# A minibinder for PtsN: review of the interface

The target is PtsN, a PTS IIA-like nitrogen-regulatory protein from a Gammaproteobacteria bacterium. Its binding site spans helices, loops and strands, with a nonpolar patch bordered by polar and charged side chains.

Target sequence: MITSNLLAEDRIICNADVTSKKRALEVISELFCNNSNEVLPSHKIFEALINREKLGSTGLGKGIAIPHARISEIDEAVAALVKLKTPVDYDAIDSKPVDILFALLVPEHYTDEHLQVLAELAETLSSEDLCSQIRSESCATPLHQILLNWKTGKQDE

Starting design, a 64-residue minibinder: MTRRERRRERRRREKARLRREIQILIEEYRNSNPSDRERRAELLEMIDQLIMRLLYLMIQVDDD

Predicted structure:
């Protein structure tokens, strides 16, 4: 379940203009840094994300990546959503380019809750309906509301 | 049961198996010695690899 504590509106970019995986991860890192009250330098976030990618791409297929890393300077998980203007090569497991990056930073001391967040995020992003809404939306505010109101497994009732 | 239905059922069972394995490793991590950094790093890497496999299966849509 996506909450406003996990994903703040100012950590959403609907139309990022980048042409490479590296630049996409840099944009994500800057987004986390700008929202961290100086606690979290962007180069440190970027280094953590890149080091995780070296263990195997976080591109899950169907244009979706969940870049993630452990960060010692935070006490709670935080997320960012970046939708790319043009999909980029990401070495995703299905070899298709990625245009939706839902990034997650977690504290270095793992808990079951942080791992459950990753699983619930993927289940949420497995919805083709949700991904279509994400891809068609050009404004962060309505996109944020769509995500906050989304219920995994069932949409309404 | 059709071929598509068997594939869906197999994916469902594999996702359930992965969830159980992940939970076992999380419990092992929780019970591990915090000073044994090497073992804890190994557990975190194993957990992450299984989570990535689970997430991949969850993103896939049945398309026979």
């Amino acid at each position: 379940m996506i909450t406003s504590n996990l994903l703040a509106e100012d950590r959403i970019i609907c139309n990022a203009d980048v042409t490479s995986k590296k630049r996409a991860l840099e944009v994500i890192s800057e987004l986390f840094c700008n929202n961290s009250n100086e606690v979290l330098p962007s180069h440190k976030i970027f280094e953590a994300l890149i080091n995780r990618e070296k263990l195997g791409s976080t591109g899950l297929g169907k244009g979706i990546a969940i870049p993630h890393a452990r960060i010692s300077e935070i006490d709670e998980a935080v997320a960012a959503l970046v939708k790319l203007k043009t999909p980029v090569d990401y070495d995703a497991i299905d070899s298709k380019p990625v245009d939706i990056l839902f990034a997650l930073l977690v504290p270095e001391h793992y808990t079951d809750e942080h791992l459950q967040v990753l699983a619930e995020l993927a289940e949420t992003l497995s919805s083709e309906d949700l991904c279509s809404q994400i891809r068609s939306e050009s404004c962060a505010t309505p996109l944020h509301q769509i995500l906050l109101n989304w219920k995994t497994g069932k949409q309404d009732e | 049961m059709t071929r598509r239905e068997r594939r869906r059922e197999r994916r469902r069972r594999e996702k359930a198996r992965l969830r159980r394995e992940i939970q076992i490793l999380i419990e092992e991590y929780r019970n591990s010695n915090p000073s044994d950094r090497e073992r804890r790093a190994e557990l975190l890497e194993m957990i992450d690899q299984l989570i990535m496999r689970l997430l991949y299966l969850m993103i896939q849509v049945d398309d026979d």

The binder's second helix lays Ile51, Met52, Leu55 and Ile59 across the patch, which includes target Leu60, Leu115, Leu118 and Ala122. On the same helix, Asp48 meets target Arg52 and His68, and Leu44 rests on target Arg70 and Tyr110. The first helix brings Ile26 and Tyr29 to the target stretch from Tyr110 to Leu115.

All structures and outcomes here reflect a computational view of the interface, and none is a laboratory measurement. Each mutant is made from, and compared with, the best design so far, called the incumbent.

## 1. Met58→Phe

Met58→Phe leaves predicted binding about the same, and the starting design remains the incumbent. On the second helix, methionine lies against target Ala122 and Glu123. The phenyl ring keeps both and adds Ala119, but covering more of this target helix brings no evident benefit.

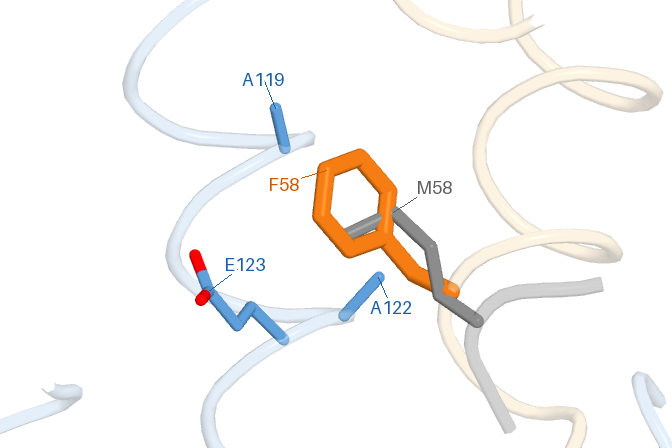
Binder Met58→Phe beside target Ala119, Ala122 and Glu123, with the old side chain gray, the new one orange and target residues blue. Each close-up shows one of several predicted models, with close polar atoms joined by dashes; some don't hold up in repeat predictions, and the text doesn't count them.

## 2. Asp48→Val, Met58→Leu, Asp63→Asn

With Asp48→Val, Met58→Leu and Asp63→Asn, the design is expected to be a much weaker binder and is set aside. It cannot be placed reliably on the target, so its contacts are unknown. Valine cannot reproduce the salt bridge to target Arg52, making it a plausible cause, whereas Asp63 in the binder's tail has no steady partner to lose.

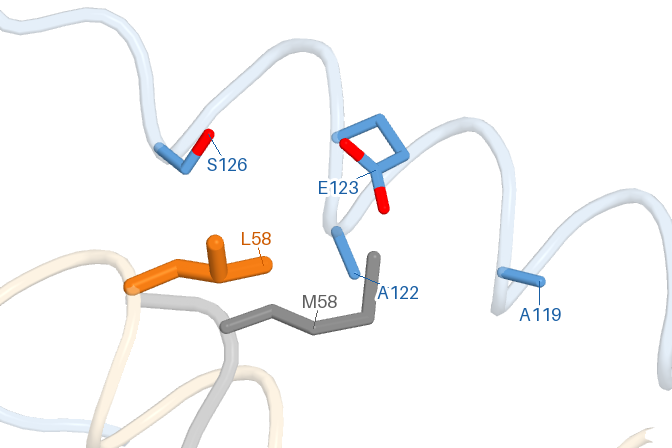
Binder Met58→Leu with target Ala119, Ala122, Glu123 and Ser126.

## 3. Gln60→His

The Gln60→His mutant is predicted to bind more tightly and becomes the incumbent. At the end of the second helix, glutamine only grazes target Leu60 and Lys62. Histidine hydrogen-bonds to the backbone of that leucine and rests against the lysine. Its rigid, polar ring may secure the helix end to this target loop, outweighing some lost packing at binder Ile59.

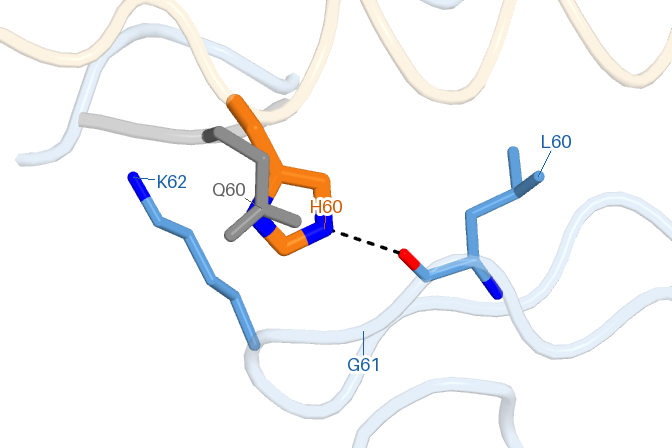
Binder Gln60→His with target Leu60, Gly61 and Lys62.

## 4. Asp48→Asn, Leu55→Ile, Ile59→Thr

Combining Asp48→Asn, Leu55→Ile and Ile59→Thr gives a design predicted to bind far more weakly, so the incumbent stays. No dependable arrangement of the complex emerges. These second-helix replacements remove the charge facing target Arg52, reshape the side chain over target Leu118, and put a hydroxyl where isoleucine meets target Leu60, Ile64 and Leu125. Any of them could contribute.

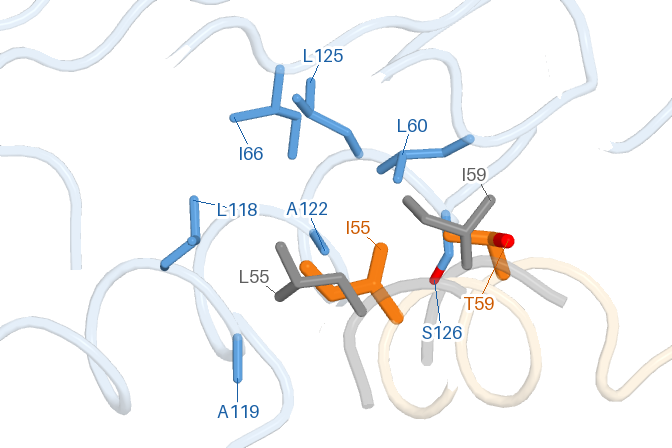
Binder Ile59→Thr and Leu55→Ile with target Leu60, Ile66, Leu118, Ala122 and Leu125.

## 5. Asp48→Asn, Leu55→Tyr, Val61→Phe

Asp48→Asn, Leu55→Tyr and Val61→Phe are expected to make a much weaker binder and are dropped. The mutant's position is too uncertain to assign contacts. Besides the lost charge, tyrosine may be too bulky for the space among target Leu60, Leu118 and Ala122. Val61, in the incumbent's tail, only brushes target Ser126.

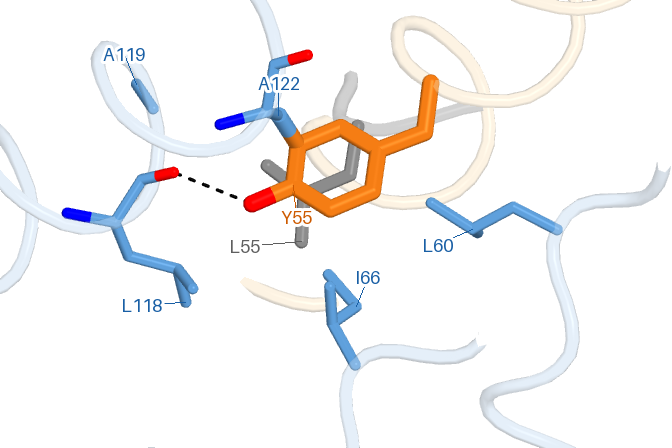
Binder Leu55→Tyr with target Leu60, Ile66, Leu118, Ala119 and Ala122.

## 6. Ala41→Asp

Predicted binding is essentially unchanged by Ala41→Asp, and the incumbent is retained. Neither side chain makes a steady target contact from this second-helix position, so the added charge appears to have no partner in this design.

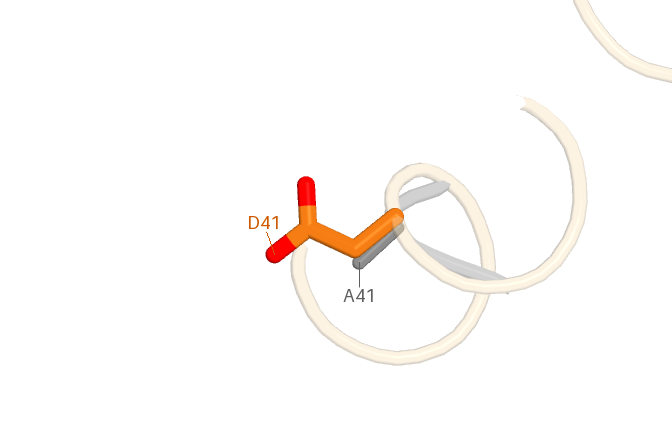
Binder Ala41→Asp, with no target residue close enough to be drawn.

## 7. Ile22→Met, Ile59→Leu, His60→Trp

The mutant carrying Ile22→Met, Ile59→Leu and His60→Trp is predicted to bind far more weakly and is not kept. Binder Met22, on the first helix, still touches target Leu115. Binder Trp60 preserves the backbone hydrogen bond and adds target Gly61 and Asp94. Binder Leu59 gives up target Ile64 and Ala122 while gaining Ser126 and a backbone hydrogen bond to Lys62. The lost nonpolar packing may matter, but the contacts do not readily explain so large a drop.

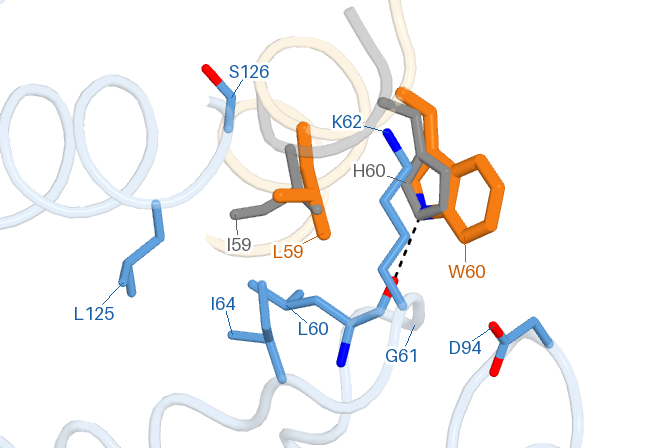
Binder Ile59→Leu and His60→Trp with target Leu60, Gly61, Lys62, Ile64, Asp94, Leu125 and Ser126.

## 8. Asp48→Asn

On its own, Asp48→Asn is expected to give a weaker binder, so aspartate stays. Asparagine still touches and hydrogen-bonds to target Arg52, but loses the salt bridge and the hydrogen bonds to target His68 and Tyr110. Because the two side chains are similar in size, the carboxylate itself seems important. The penalty is smaller than in mutants 4 and 5, suggesting that their other replacements also cost something.

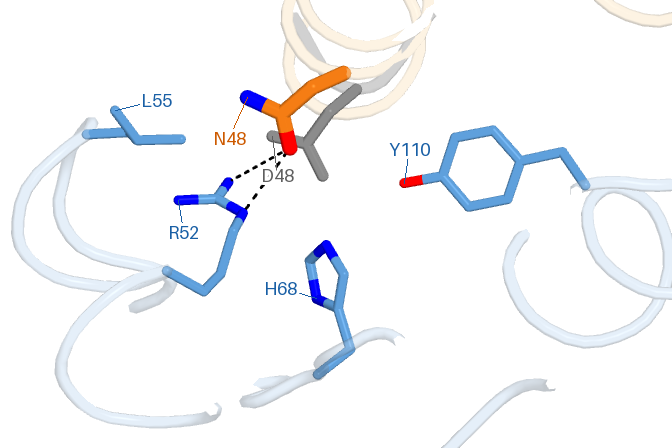
Binder Asp48→Asn with target Arg52, Leu55, His68 and Tyr110.

## 9. Leu55→Ile

With Leu55→Ile alone, the design is predicted to bind much more weakly and is discarded. Isoleucine keeps target Leu60 and Ala122 but trades Leu118 for Ile66. Elsewhere, binder Ile26 loses target Tyr110 and Thr111, and binder Ile59 loses target Ala122. Branching next to the backbone may fit poorly here and shift how both helices sit.

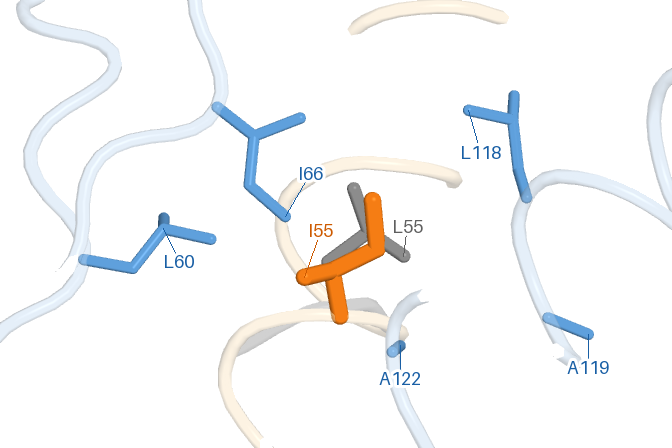
Binder Leu55→Ile with target Leu60, Ile66, Leu118, Ala119 and Ala122.

## 10. Arg40→Lys, Leu44→Glu, Met58→Val

Together, Arg40→Lys, Leu44→Glu and Met58→Val yield what is expected to be a weaker binder, and the incumbent holds. Binder position 40 loses a faint contact with target His109. Binder Glu44 gains a salt bridge to target Arg70 but leaves Tyr110, while the short Val58 scarcely reaches the target helix. Reduced packing along the second helix may outweigh the new charge pair.

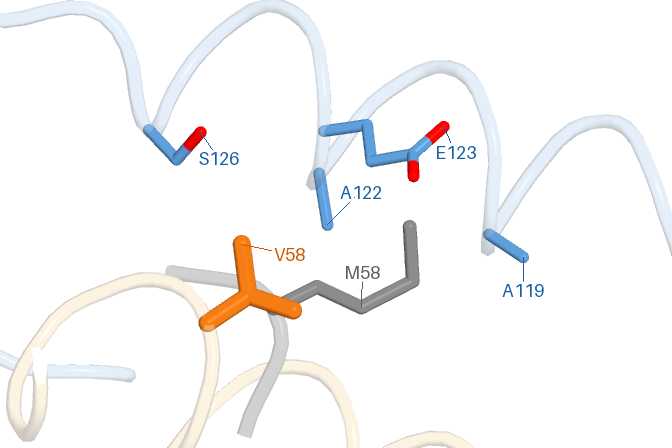
Binder Met58→Val with target Ala119, Ala122, Glu123 and Ser126.

## 11. Arg30→His, Leu44→Trp, Leu55→Ala

Arg30→His, Leu44→Trp and Leu55→Ala produce a mutant predicted to bind more tightly, and all three enter the incumbent. On the first helix, His30 touches and hydrogen-bonds to target Thr111, where arginine has no steady contact. Binder Trp44 lies against target Arg70 and His114 and hydrogen-bonds to the Tyr110 backbone, which a leucine side chain cannot do. Binder Tyr29 also gains a hydrogen bond to target Arg70.

Binder Ala55 keeps only target Leu60. A small side chain may be easier to accommodate than isoleucine, or the other replacements may cover its cost; their effects are not separated.

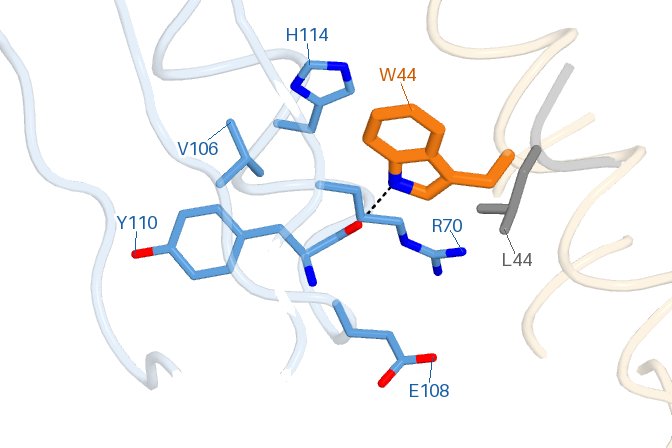
Binder Leu44→Trp with target Arg70, Val106, Glu108, Tyr110 and His114.

## 12. Ile51→Tyr, Ile59→Trp, Asp64→Phe

After Ile51→Tyr, Ile59→Trp and Asp64→Phe, the design is expected to be a far weaker binder and goes no further. Binder Tyr51 loses target His114 and Leu118, keeping Leu115 and adding Ala119. Binder Trp59 spreads to target Gly61, Leu125 and Ser126, while the terminal Phe64 finds no steady partner. First-helix contacts also rearrange, suggesting that the large rings disturb the fit even as they reach new residues.

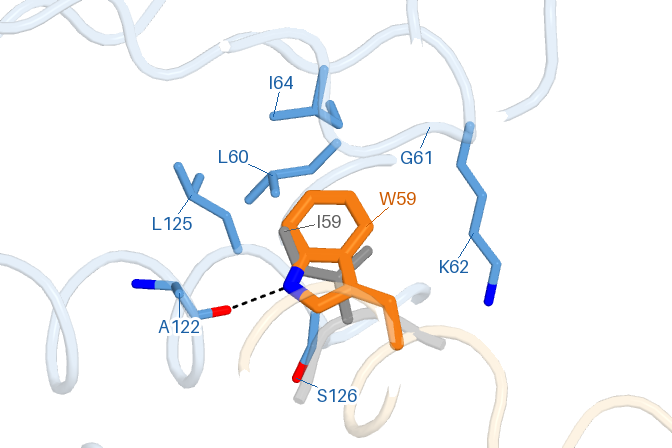
Binder Ile59→Trp with target Leu60, Gly61, Lys62, Ile64, Ala122, Leu125 and Ser126.

## 13. Ala41→Asp, Glu45→Ser, Met58→Ile

The Ala41→Asp, Glu45→Ser and Met58→Ile mutant is expected to be a stronger binder and takes over as the incumbent. Binder Asp41 forms a salt bridge with target Arg70, which alanine only skims. Binder Ser45 largely withdraws from target Leu55, and Ile58 keeps methionine's contacts with target Ala119, Ala122 and Glu123.

The salt bridge is absent in mutant 6, so the replacements adopted since may bring the arginine within reach. It is a plausible source of the gain, though this mutant does not isolate it.

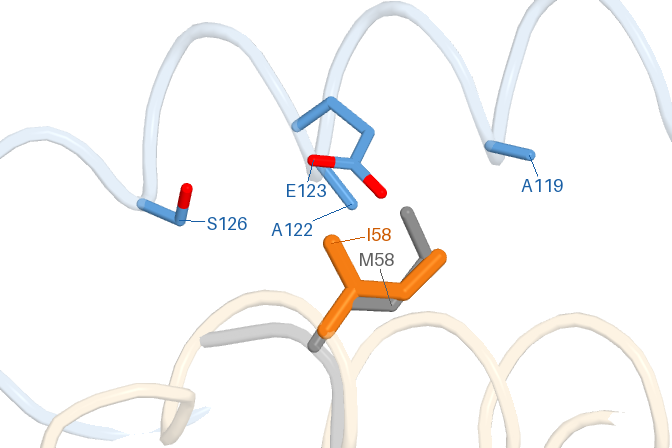
Binder Met58→Ile with target Ala119, Ala122, Glu123 and Ser126.

## 14. Ile26→Leu

Ile26→Leu is predicted to make the design bind more weakly, so isoleucine is retained. Both isomers reach target Thr111 and Asp112 from the first helix, but binder His30, one turn along, loses its hydrogen bond to that threonine. The shape of isoleucine may help keep this bond aligned.

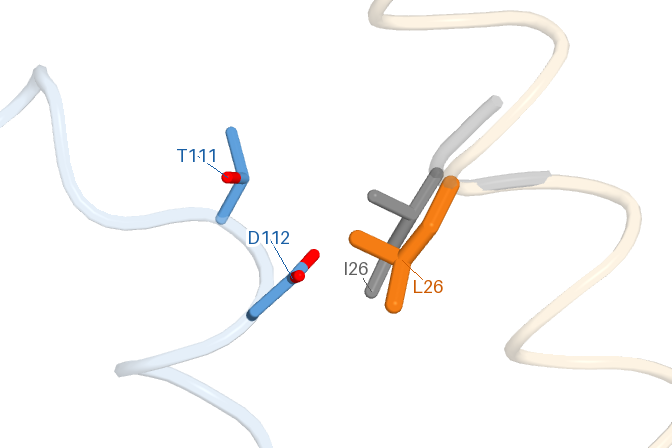
Binder Ile26→Leu with target Thr111 and Asp112.

## 15. Ile58→Asn

With Ile58→Asn, a weaker binder is expected, and the incumbent stands. Asparagine keeps target Ala122 and Glu123 and exchanges packing on Ala119 for a hydrogen bond to its backbone. Binder His30 also loses packing against target Thr111. The new bond probably fails to repay the cost of taking an amide out of water.

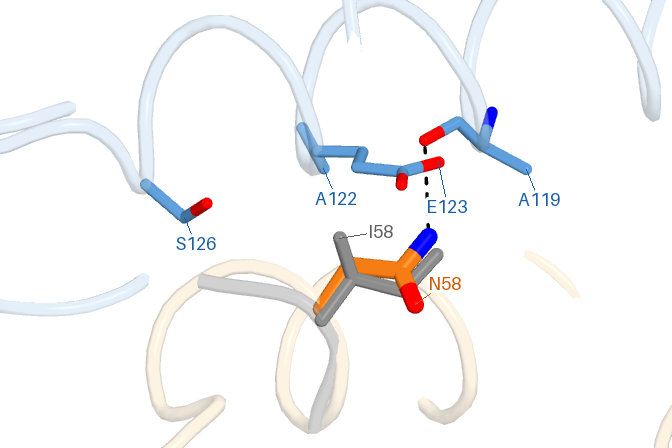
Binder Ile58→Asn with target Ala119, Ala122, Glu123 and Ser126.

## 16. Ile51→Pro, Leu54→Phe, Asp62→Glu

Carrying Ile51→Pro, Leu54→Phe and Asp62→Glu, this mutant is predicted to bind far more weakly and is rejected. Binder Pro51 keeps target Leu115 and Leu118 but loses His114. Binder Phe54 swaps a glancing contact with target Leu115 for packing on Ala119, and Glu62 in the tail no longer sits near the like charge of target Glu128. Proline may distort the second helix, which could explain why binder Tyr29 and His30 also lose their hydrogen bonds to the target.

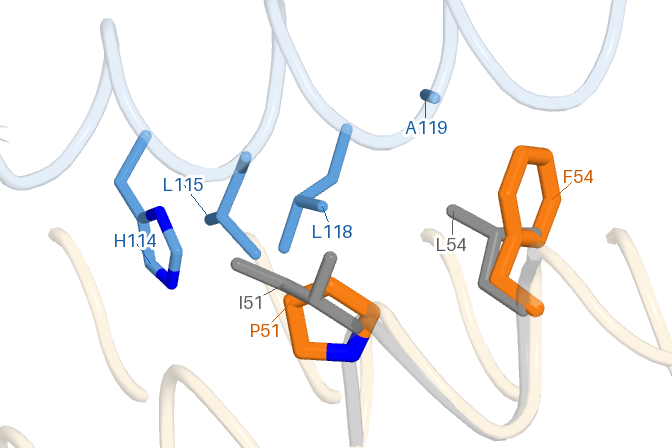
Binder Ile51→Pro and Leu54→Phe with target His114, Leu115, Leu118 and Ala119.

## 17. Val61→Thr

Val61→Thr makes little difference to predicted binding, and valine stays. Neither residue holds a steady target contact from the binder's tail, which is consistent with tolerance for a hydroxyl in place of a methyl group.

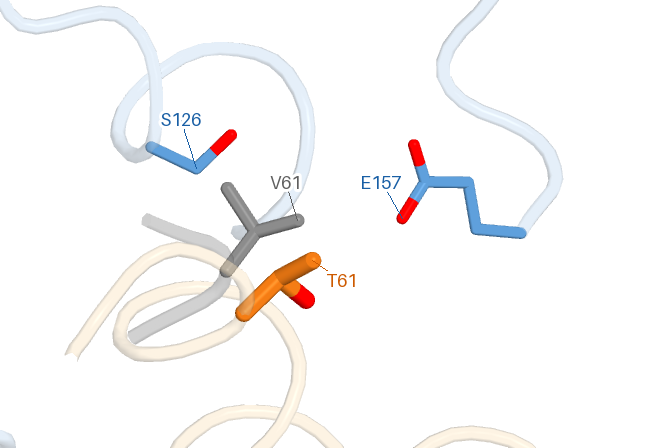
Binder Val61→Thr with target Ser126 and Glu157.

## 18. Met52→Thr

The Met52→Thr mutant is predicted to bind about as tightly as the incumbent and does not displace it. Methionine extends from the second helix to target Thr58, Leu60 and His68, whereas threonine hydrogen-bonds to target Arg52. The polar contact may roughly compensate for the lost packing.

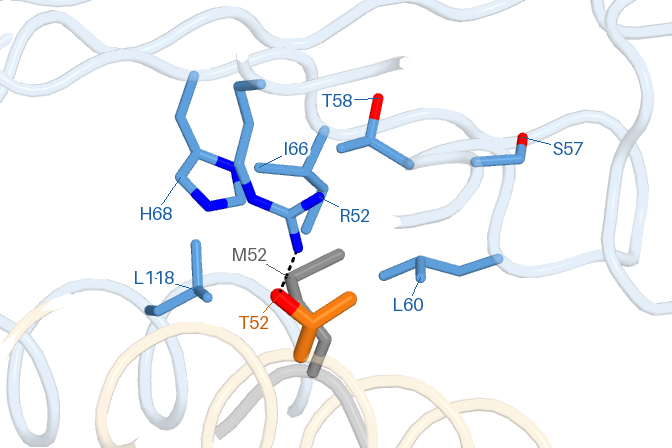
Binder Met52→Thr with target Arg52, Ser57, Thr58, Leu60, Ile66, His68 and Leu118.

## The resulting design

The best design overall is mutant 13: MTRRERRRERRRREKARLRREIQILIEEYHNSNPSDRERRDELWSMIDQLIMRLAYLIIHVDDD

It carries Arg30→His, Ala41→Asp, Leu44→Trp, Glu45→Ser, Leu55→Ala, Met58→Ile and Gln60→His. Its interface is modelled with confidence, and it is expected to be a much stronger binder than the starting design.

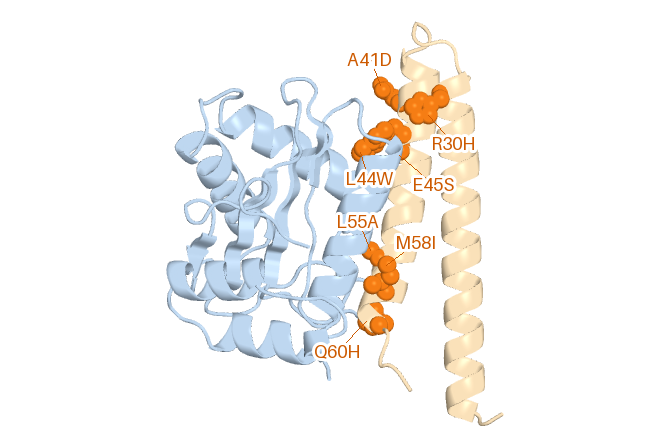
The final complex, with the target pale blue, the binder pale orange and side chains that differ from the start as orange spheres.

## What PtsN wants from a binder

The predictions favor a compact nonpolar center. Binder Ile51 covers target His114, Leu115 and Leu118, and binder Ile59 covers target Leu60, Ile64 and Ala122. Binder position 58 prefers a nonpolar side chain large enough to reach the target helix, with methionine, phenylalanine and isoleucine all accommodated. Position 52 accepts methionine or threonine, and position 55 accommodates leucine or, alongside His30 and Trp44, alanine.

Around that center, the predictions favor well-placed polar groups. Single replacements support a carboxylate at binder position 48, facing target Arg52 and His68, and histidine at 60, against the backbone of target Leu60. Combined replacements support Trp44 and Asp41 beside target Arg70, and His30 beside target Thr111, where binder Ile26 and Tyr29 also rest.

On the binder, the predictions argue against neutralizing Asp48, putting asparagine at 58, or treating leucine and isoleucine as interchangeable at 26 and 55. Large aromatics at 51, 55 or 59 and proline at 51 also look best avoided, although each appears only alongside other replacements.